# Side-chain replacements in a minibinder for a Luteibacter protein

The target is the divalent cation tolerance protein from Luteibacter.

Target sequence: MGGMSEAIVILIACPPGDVPAALASGLVEAGLAACVNHLPGMRSTYRWEGKVVTDAEDLLLVKTVRESFAAVEAFVAAHHPYEVPEIVALTIAAAHAPYLRWLETSVLASQYGTARS

Starting binder: SPRRYLPEEQQEARPELYNLARELEARREKLSPEDQRYVEEVKDKIAGGEYKTLEQLIIAIERLKRILAKIQ

A model of the two together, with the target as the first chain:
């Protein structure tokens, strides 16, 4: 019975610059996230064309509910400049009860609001 | 690869397609069942990264614009 409103954090890797701020604002404005933390200064190390490379990136922590993952994914896929953006969800195992209520209310109220928008 | 940038024309077209799909979803009750299914298909394809070319995006955009024109 749980799971539909279970809180999650979605990790999104972004290039530095204007993209992470635009995604963060858009997600909150669309009612898809209660909060987005923007952490600059990430170093991403991975294998690319046979060589190990390191790039500078920013990380977004999107606080939302499991029900909204598909909508967040669609929004990010539409507005992210990468061909295959990193969009990964983690379940919030436990949270301070008043914070959790705020998170869930903020997202569900925005998406279910009377304006239907 | 995961870190390749989309061509600039696709970076511009993808938000347009998304915004049209969202606008039509907000007016779902005005859509025929066929048009409702197509809007849902567009939403799923955006989320799944299934639009690979600018041509695919333009075709979808033009079809959503025709649907929007029918309900205005």
């Amino acid at each position: 019975m749980g799971g539909m409103s279970e809180a999650i954090v979605i990790l999104i890797a972004c290039p530095p610059g204007d993209v992470p701020a635009a995604l963060a604002s858009g997600l909150v404005e669309a009612g898809l996230a209660a909060c987005v933390n923007h952490l600059p200064g990430m170093r991403s190390t991975y294998r690319w064309e046979g060589k190990v490379v390191t790039d500078a990136e920013d990380l977004l922590l999107v606080k939302t509910v499991r029900e909204s993952f598909a909508a967040v994914e669609a929004f990010v896929a539409a507005h992210h400049p990468y061909e295959v953006p990193e969009i990964v969800a983690l379940t919030i195992a436990a949270a301070h009860a008043p914070y959790l209520r705020w998170l869930e209310t903020s997202v569900l109220a925005s998406q279910y609001g009377t304006a239907r928008s | 690869s995961p870190r390749r940038y989309l061509p600039e024309e696709q970076q511009e077209a993808r938000p347009e397609l998304y915004n049209l799909a969202r606008e039509l979803e907000a007016r779902r009750e005005k859509l025929s069942p066929e048009d409702q299914r197509y809007v849902e298909e567009v939403k799923d394809k955006i989320a799944g990264g299934e639009y690979k070319t600018l041509e695919q995006l333009i075709i979808a955009i033009e079809r959503l614009k025709r649907i929007l024109a029918k309900i205005q």

All structures and binding outcomes here are computed predictions, and none has been measured.

## 1. R14E

Mutant R14E is predicted to be strongly affinity-lowering, so the starting binder remains the working design. Arg14, in the binder's first helix, rests against Ala78 in a target helix. With glutamate there, the binder has no reliable modelled position on the target. The replacement both shortens the side chain and reverses its charge, and this mutant alone cannot separate the two effects.

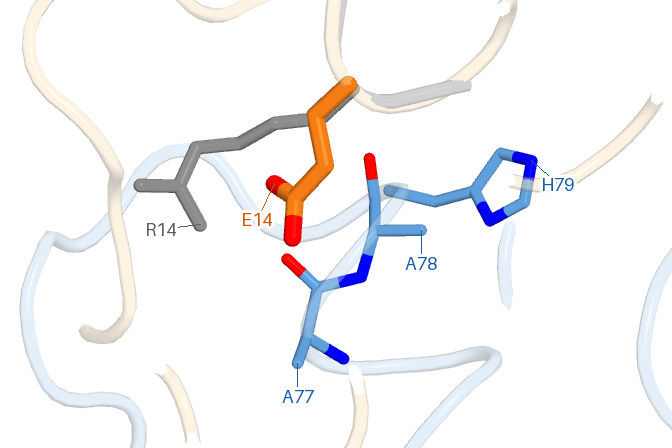
R14E laid onto the earlier design's pose, with the old side chain in gray, the new one in orange, and target Ala77, Ala78 and His79 in blue. Each close-up shows one of several predicted models, with close polar atoms joined by dashes; only those that persist from model to model count as bonds in the text.

## 2. R4F

R4F on the binder: predicted binding is down against the working design. Arg4, in the binder's N-terminal loop, lies against target Trp48 and makes a backbone-to-backbone hydrogen bond with target Glu83. Phenylalanine keeps both, although binder Arg3 loses its contact with target Tyr82. The cost may come from that loss or from removing a positive charge beside the acidic Glu83. Arg4 stays.

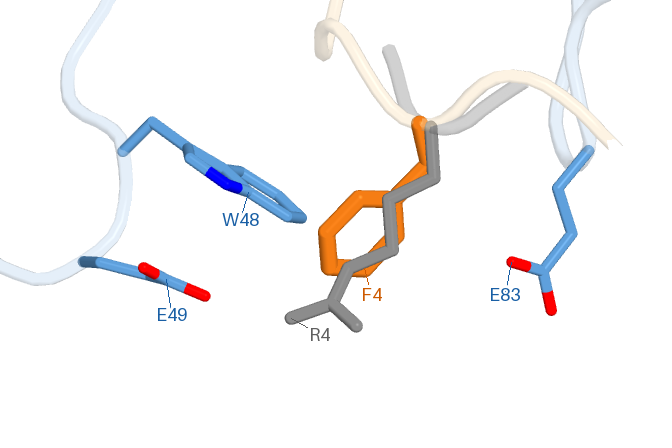
R4F beside target Trp48, Glu49 and Glu83.

## 3. Y18M

For this binder, Y18M is expected to hinder binding and is not kept. Tyr18, in the first helix, covers target Ala74, Phe75, Ala78 and His79, whereas the methionine mutant cannot be placed with confidence. Methionine is hydrophobic, but its thin, flexible chain is probably a poor substitute for a broad ring on this helical surface.

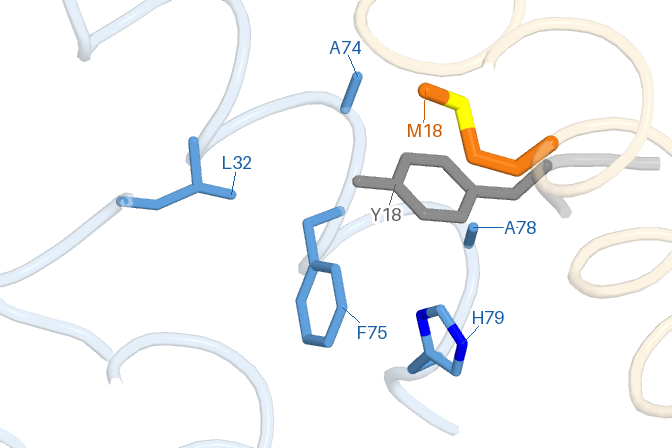
Y18M with target Leu32, Ala74, Phe75, Ala78 and His79.

## 4. R14K

Checked in silico, R14K looks like a wash, and the working design keeps Arg14. Lysine lies against target Ala78 just as arginine does. Both have a long aliphatic stem and a positive tip, which suggests that the position can do without arginine's guanidinium group when those features remain.

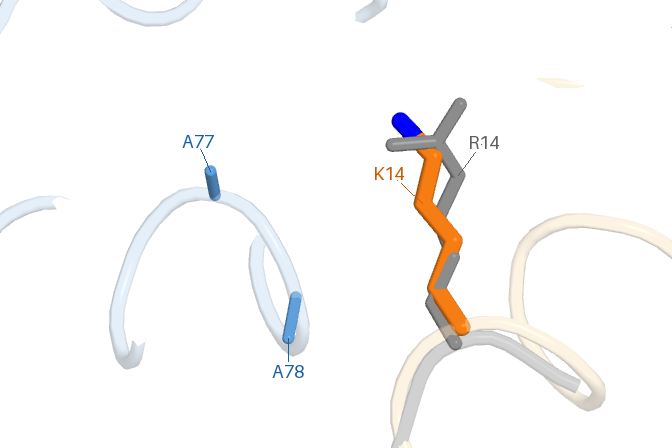
R14K next to target Ala77 and Ala78.

## 5. R22V

If the binder undergoes R22V, its complex with the target is predicted to form more readily. Arg22, in the first helix, has no consistent partner on the target, while valine settles against target Tyr112. A compact nonpolar group plausibly suits that aromatic ring better than a long charged one. Binder Arg4 loses its contact with target Trp48, evidently an affordable change. R22V is carried into the working design.

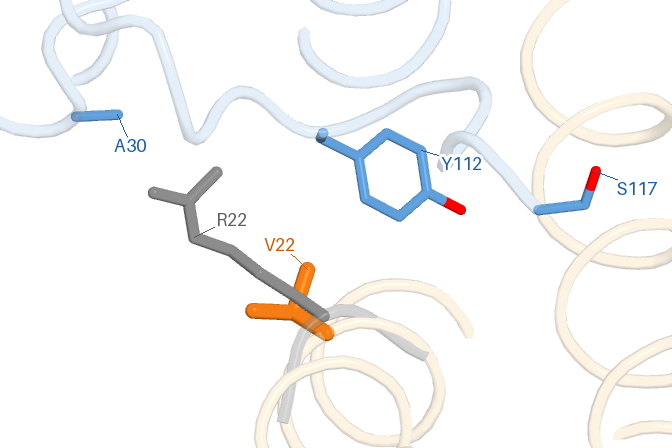
R22V with target Ala30, Tyr112 and Ser117.

## 6. I46Y

Mutant I46Y is computed to be strongly affinity-lowering and is dropped. Ile46, in the binder's second helix, sits on target Ala74, Ala77 and Ala78. Tyrosine holds on to Ala74 and Ala78 but loses Ala77. Alanines allow helices to approach closely, so a long ring with a polar tip may be too bulky for the space that isoleucine fills.

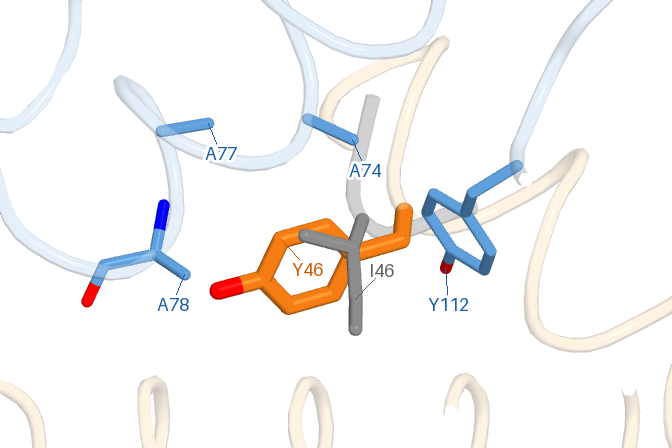
I46Y facing target Ala74, Ala77, Ala78 and Tyr112.

## 7. R14S

R14S on the binder: modelled binding is far below that of the working design, which stays unchanged. Arginine reaches target Ala78, but serine gives no dependable bound arrangement. Serine is neutral, so a negative charge is not required for a large loss here. The missing length, the missing positive charge or both are likelier causes.

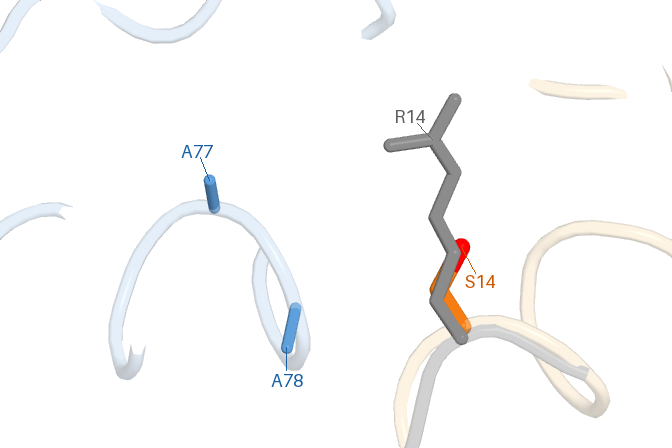
R14S near target Ala77 and Ala78.

## 8. R14W

For this binder, R14W is predicted to hinder binding severely, and Arg14 again stays. Tryptophan offers ample nonpolar surface to replace arginine's contact with target Ala78, yet no convincing complex emerges. Bulk alone therefore seems insufficient. Taken with glutamate, lysine and serine, it points to a need for a long, flexible, positive side chain.

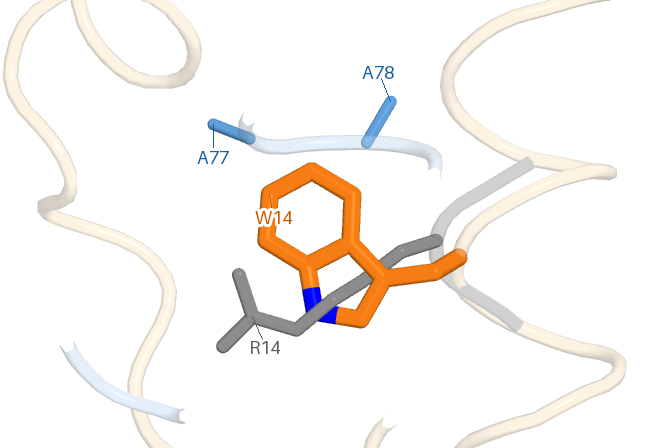
R14W laid onto the earlier design's pose, beside target Ala77 and Ala78.

## 9. R4L

Checked in silico, R4L looks like a downgrade and is set aside. The backbone hydrogen bond to target Glu83 survives, but binder Tyr18 and Lys43 both lose the contacts they make with target Tyr112 in the working design. Leucine, like phenylalanine, removes a positive charge near Glu83, which may be their shared weakness.

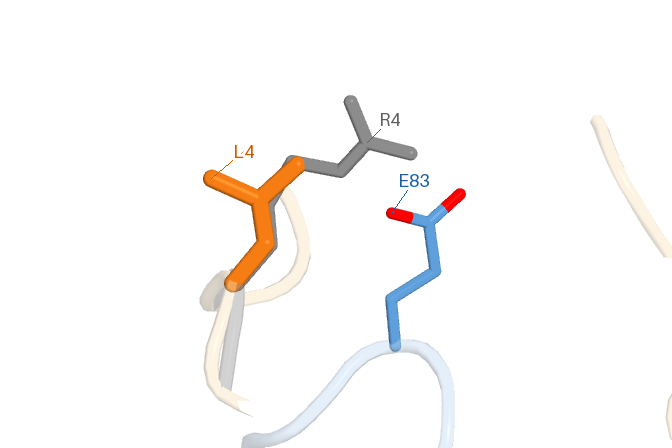
R4L alongside target Glu83.

## 10. Y5L

With Y5L, the complex is expected to form less readily, so Tyr5 stays. This binder loop residue touches target Pro15, Pro81 and Tyr82, and leucine reaches only the last two. Aromatic rings stack well on prolines, which may explain the preference.

The effects also spread along the binder. Arg3 gains a hydrogen bond to target Tyr82 but loses its salt bridge to target Glu86, and Arg4 comes to rest against target Glu83. Binder Ser1 leaves target Trp48, and binder Tyr18 leaves target Tyr112.

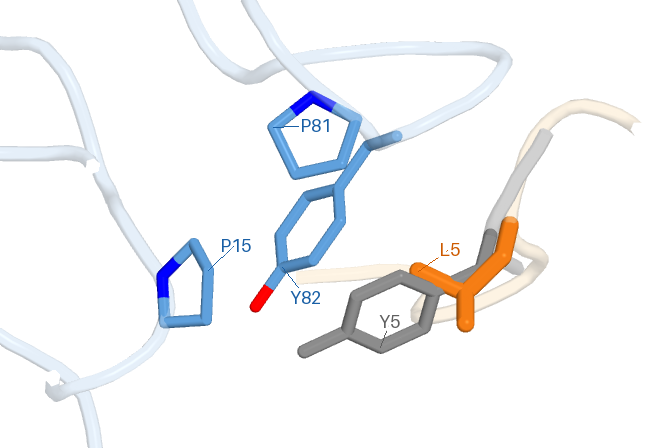
Y5L with target Pro15, Pro81 and Tyr82.

## 11. R4K

Mutant R4K is modelled as affinity-preserving, and the working design retains arginine. Lysine keeps the backbone hydrogen bond with target Glu83 and adds a salt bridge to it. Binder Pro2 picks up target Trp48, while binder Tyr18 and Lys43 let go of target Tyr112. Those same losses accompany R4L, so the better showing of lysine supports a role for positive charge at position 4.

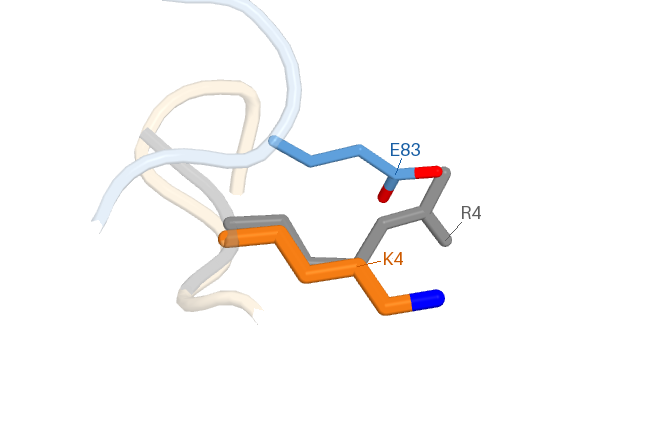
R4K alongside target Glu83.

## 12. E40D

E40D on the binder: predicted binding is about level with the working design, and the replacement is not adopted. Glu40, in the second helix, only grazes target Thr114, and the shorter aspartate makes no lasting target contact. Binder Ile46 also loses target Ala78, without evident cost. A change that conserves charge at the rim of the interface probably has little to disturb.

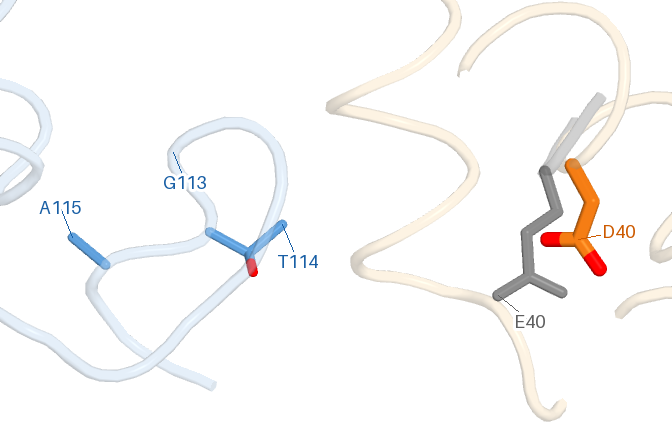
E40D near target Gly113, Thr114 and Ala115.

## 13. L6I

For this binder, L6I is computed to hinder binding greatly, so Leu6 stays. In the binder's loop, leucine makes a backbone hydrogen bond with target Pro81 and nestles against Pro81, Tyr82 and Glu83. Isoleucine keeps all of this except the Tyr82 contact.

Nearby, binder Ser1 trades target Trp48 for a hydrogen bond to target Glu57, and binder Arg3 swaps a salt bridge with target Glu86 for one with Asp55. Binder Arg4 regains target Trp48, while binder Tyr5 loses target Pro15. Isoleucine branches closer to the backbone than leucine, which may push the whole loop into a poorer fit.

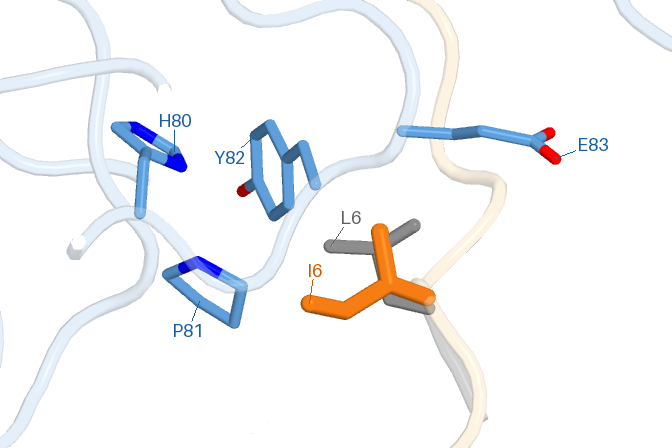
L6I with target His80, Pro81, Tyr82 and Glu83.

## 14. Y18V

Checked in silico, Y18V looks like a major downgrade and is discarded. In the working design, Tyr18 spans target Ala74, Phe75, Ala78, His79 and Tyr112. With valine, the binder's placement becomes uncertain. This short side chain presumably cannot cover the patch, and together with the methionine result it argues for a large aromatic residue.

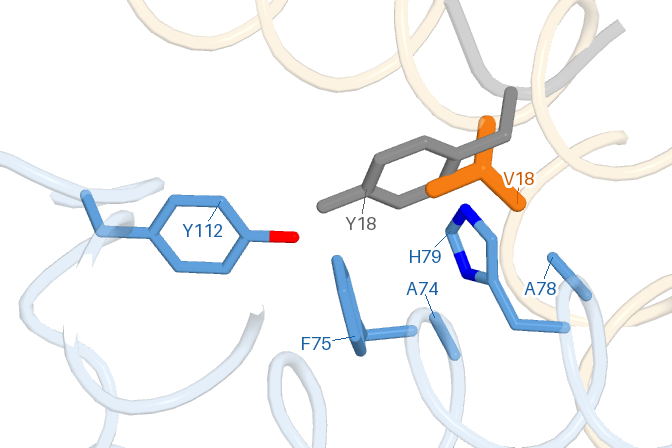
Y18V facing target Ala74, Phe75, Ala78, His79 and Tyr112.

## 15. K43F

If the binder undergoes K43F, the complex is predicted to form more readily. Lys43, in the second helix, already leans on target Tyr112, and phenylalanine keeps that partner. The gain plausibly comes from the quality of the contact, with a rigid ring meeting another ring in place of a mobile charged chain. Binder Tyr18 gives up Tyr112, and binder Pro2 gains target Trp48. K43F joins R22V in the working design.

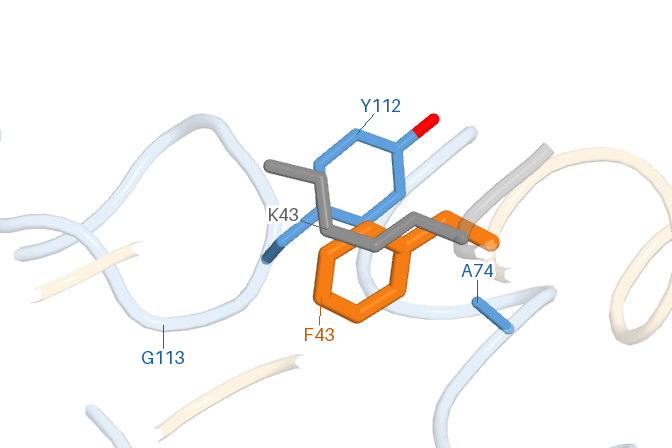
K43F with target Ala74, Tyr112 and Gly113.

## 16. P15A

Mutant P15A is predicted to be affinity-preserving and is not carried forward. The binder's Pro15, in its first helix, sits against target Ala78 and His79, which alanine only brushes. Binder Leu6 also stops packing against target Pro81. The thinner contacts do not explain the unchanged outcome, though alanine's comfort in a helix may compensate.

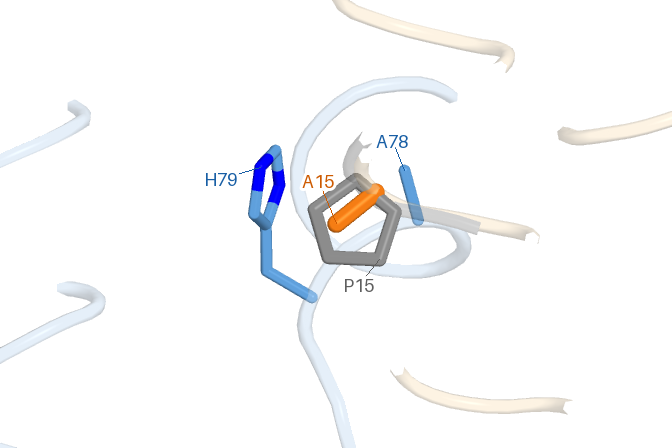
Binder replacement P15A beside target Ala78 and His79.

## The final design

The best design overall carries R22V and K43F, and its predicted binding is far better than that of the starting binder, with a confidently modelled interface.

Final sequence: SPRRYLPEEQQEARPELYNLAVELEARREKLSPEDQRYVEEVFDKIAGGEYKTLEQLIIAIERLKRILAKIQ

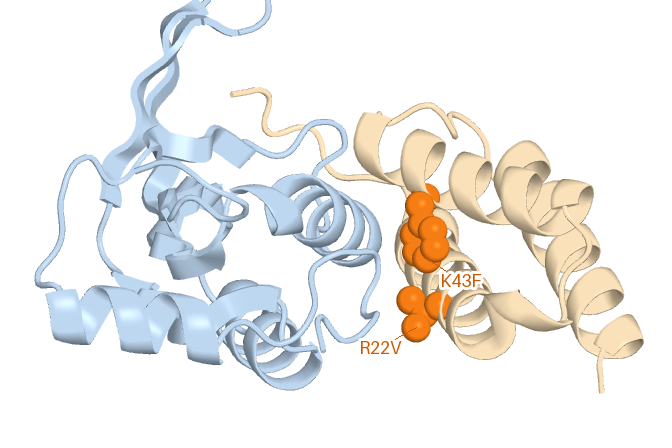
The whole final complex, with the target in pale blue, the binder in pale orange, and the side chains changed by R22V and K43F as orange spheres.

## What this target wants from a binder

Along target Pro81, Tyr82 and Glu83, the predictions favor a binder loop held by backbone hydrogen bonds from positions 4 and 6. It does best with arginine or lysine at 4, tyrosine at 5 and leucine at 6. Binder Arg3 adds salt bridges to target Asp55 and Glu57, although no mutant tests it.

Against the target helix from Ala74 to His79, they favor a long positive side chain at binder position 14, a broad aromatic ring at 18 and a compact aliphatic group at 46. Near target Tyr112, they favor nonpolar residues over charged ones, with phenylalanine at 43 and valine at 22, although Val22 has no steady target contact in the final model.

The replacements to avoid, by these predictions, are acidic, small or aromatic residues at binder position 14, smaller nonaromatic ones at 5 and 18, hydrophobic ones at 4, isoleucine at 6 and tyrosine at 46. Alanine at 15 and aspartate at 40 are tolerated but bring no expected gain.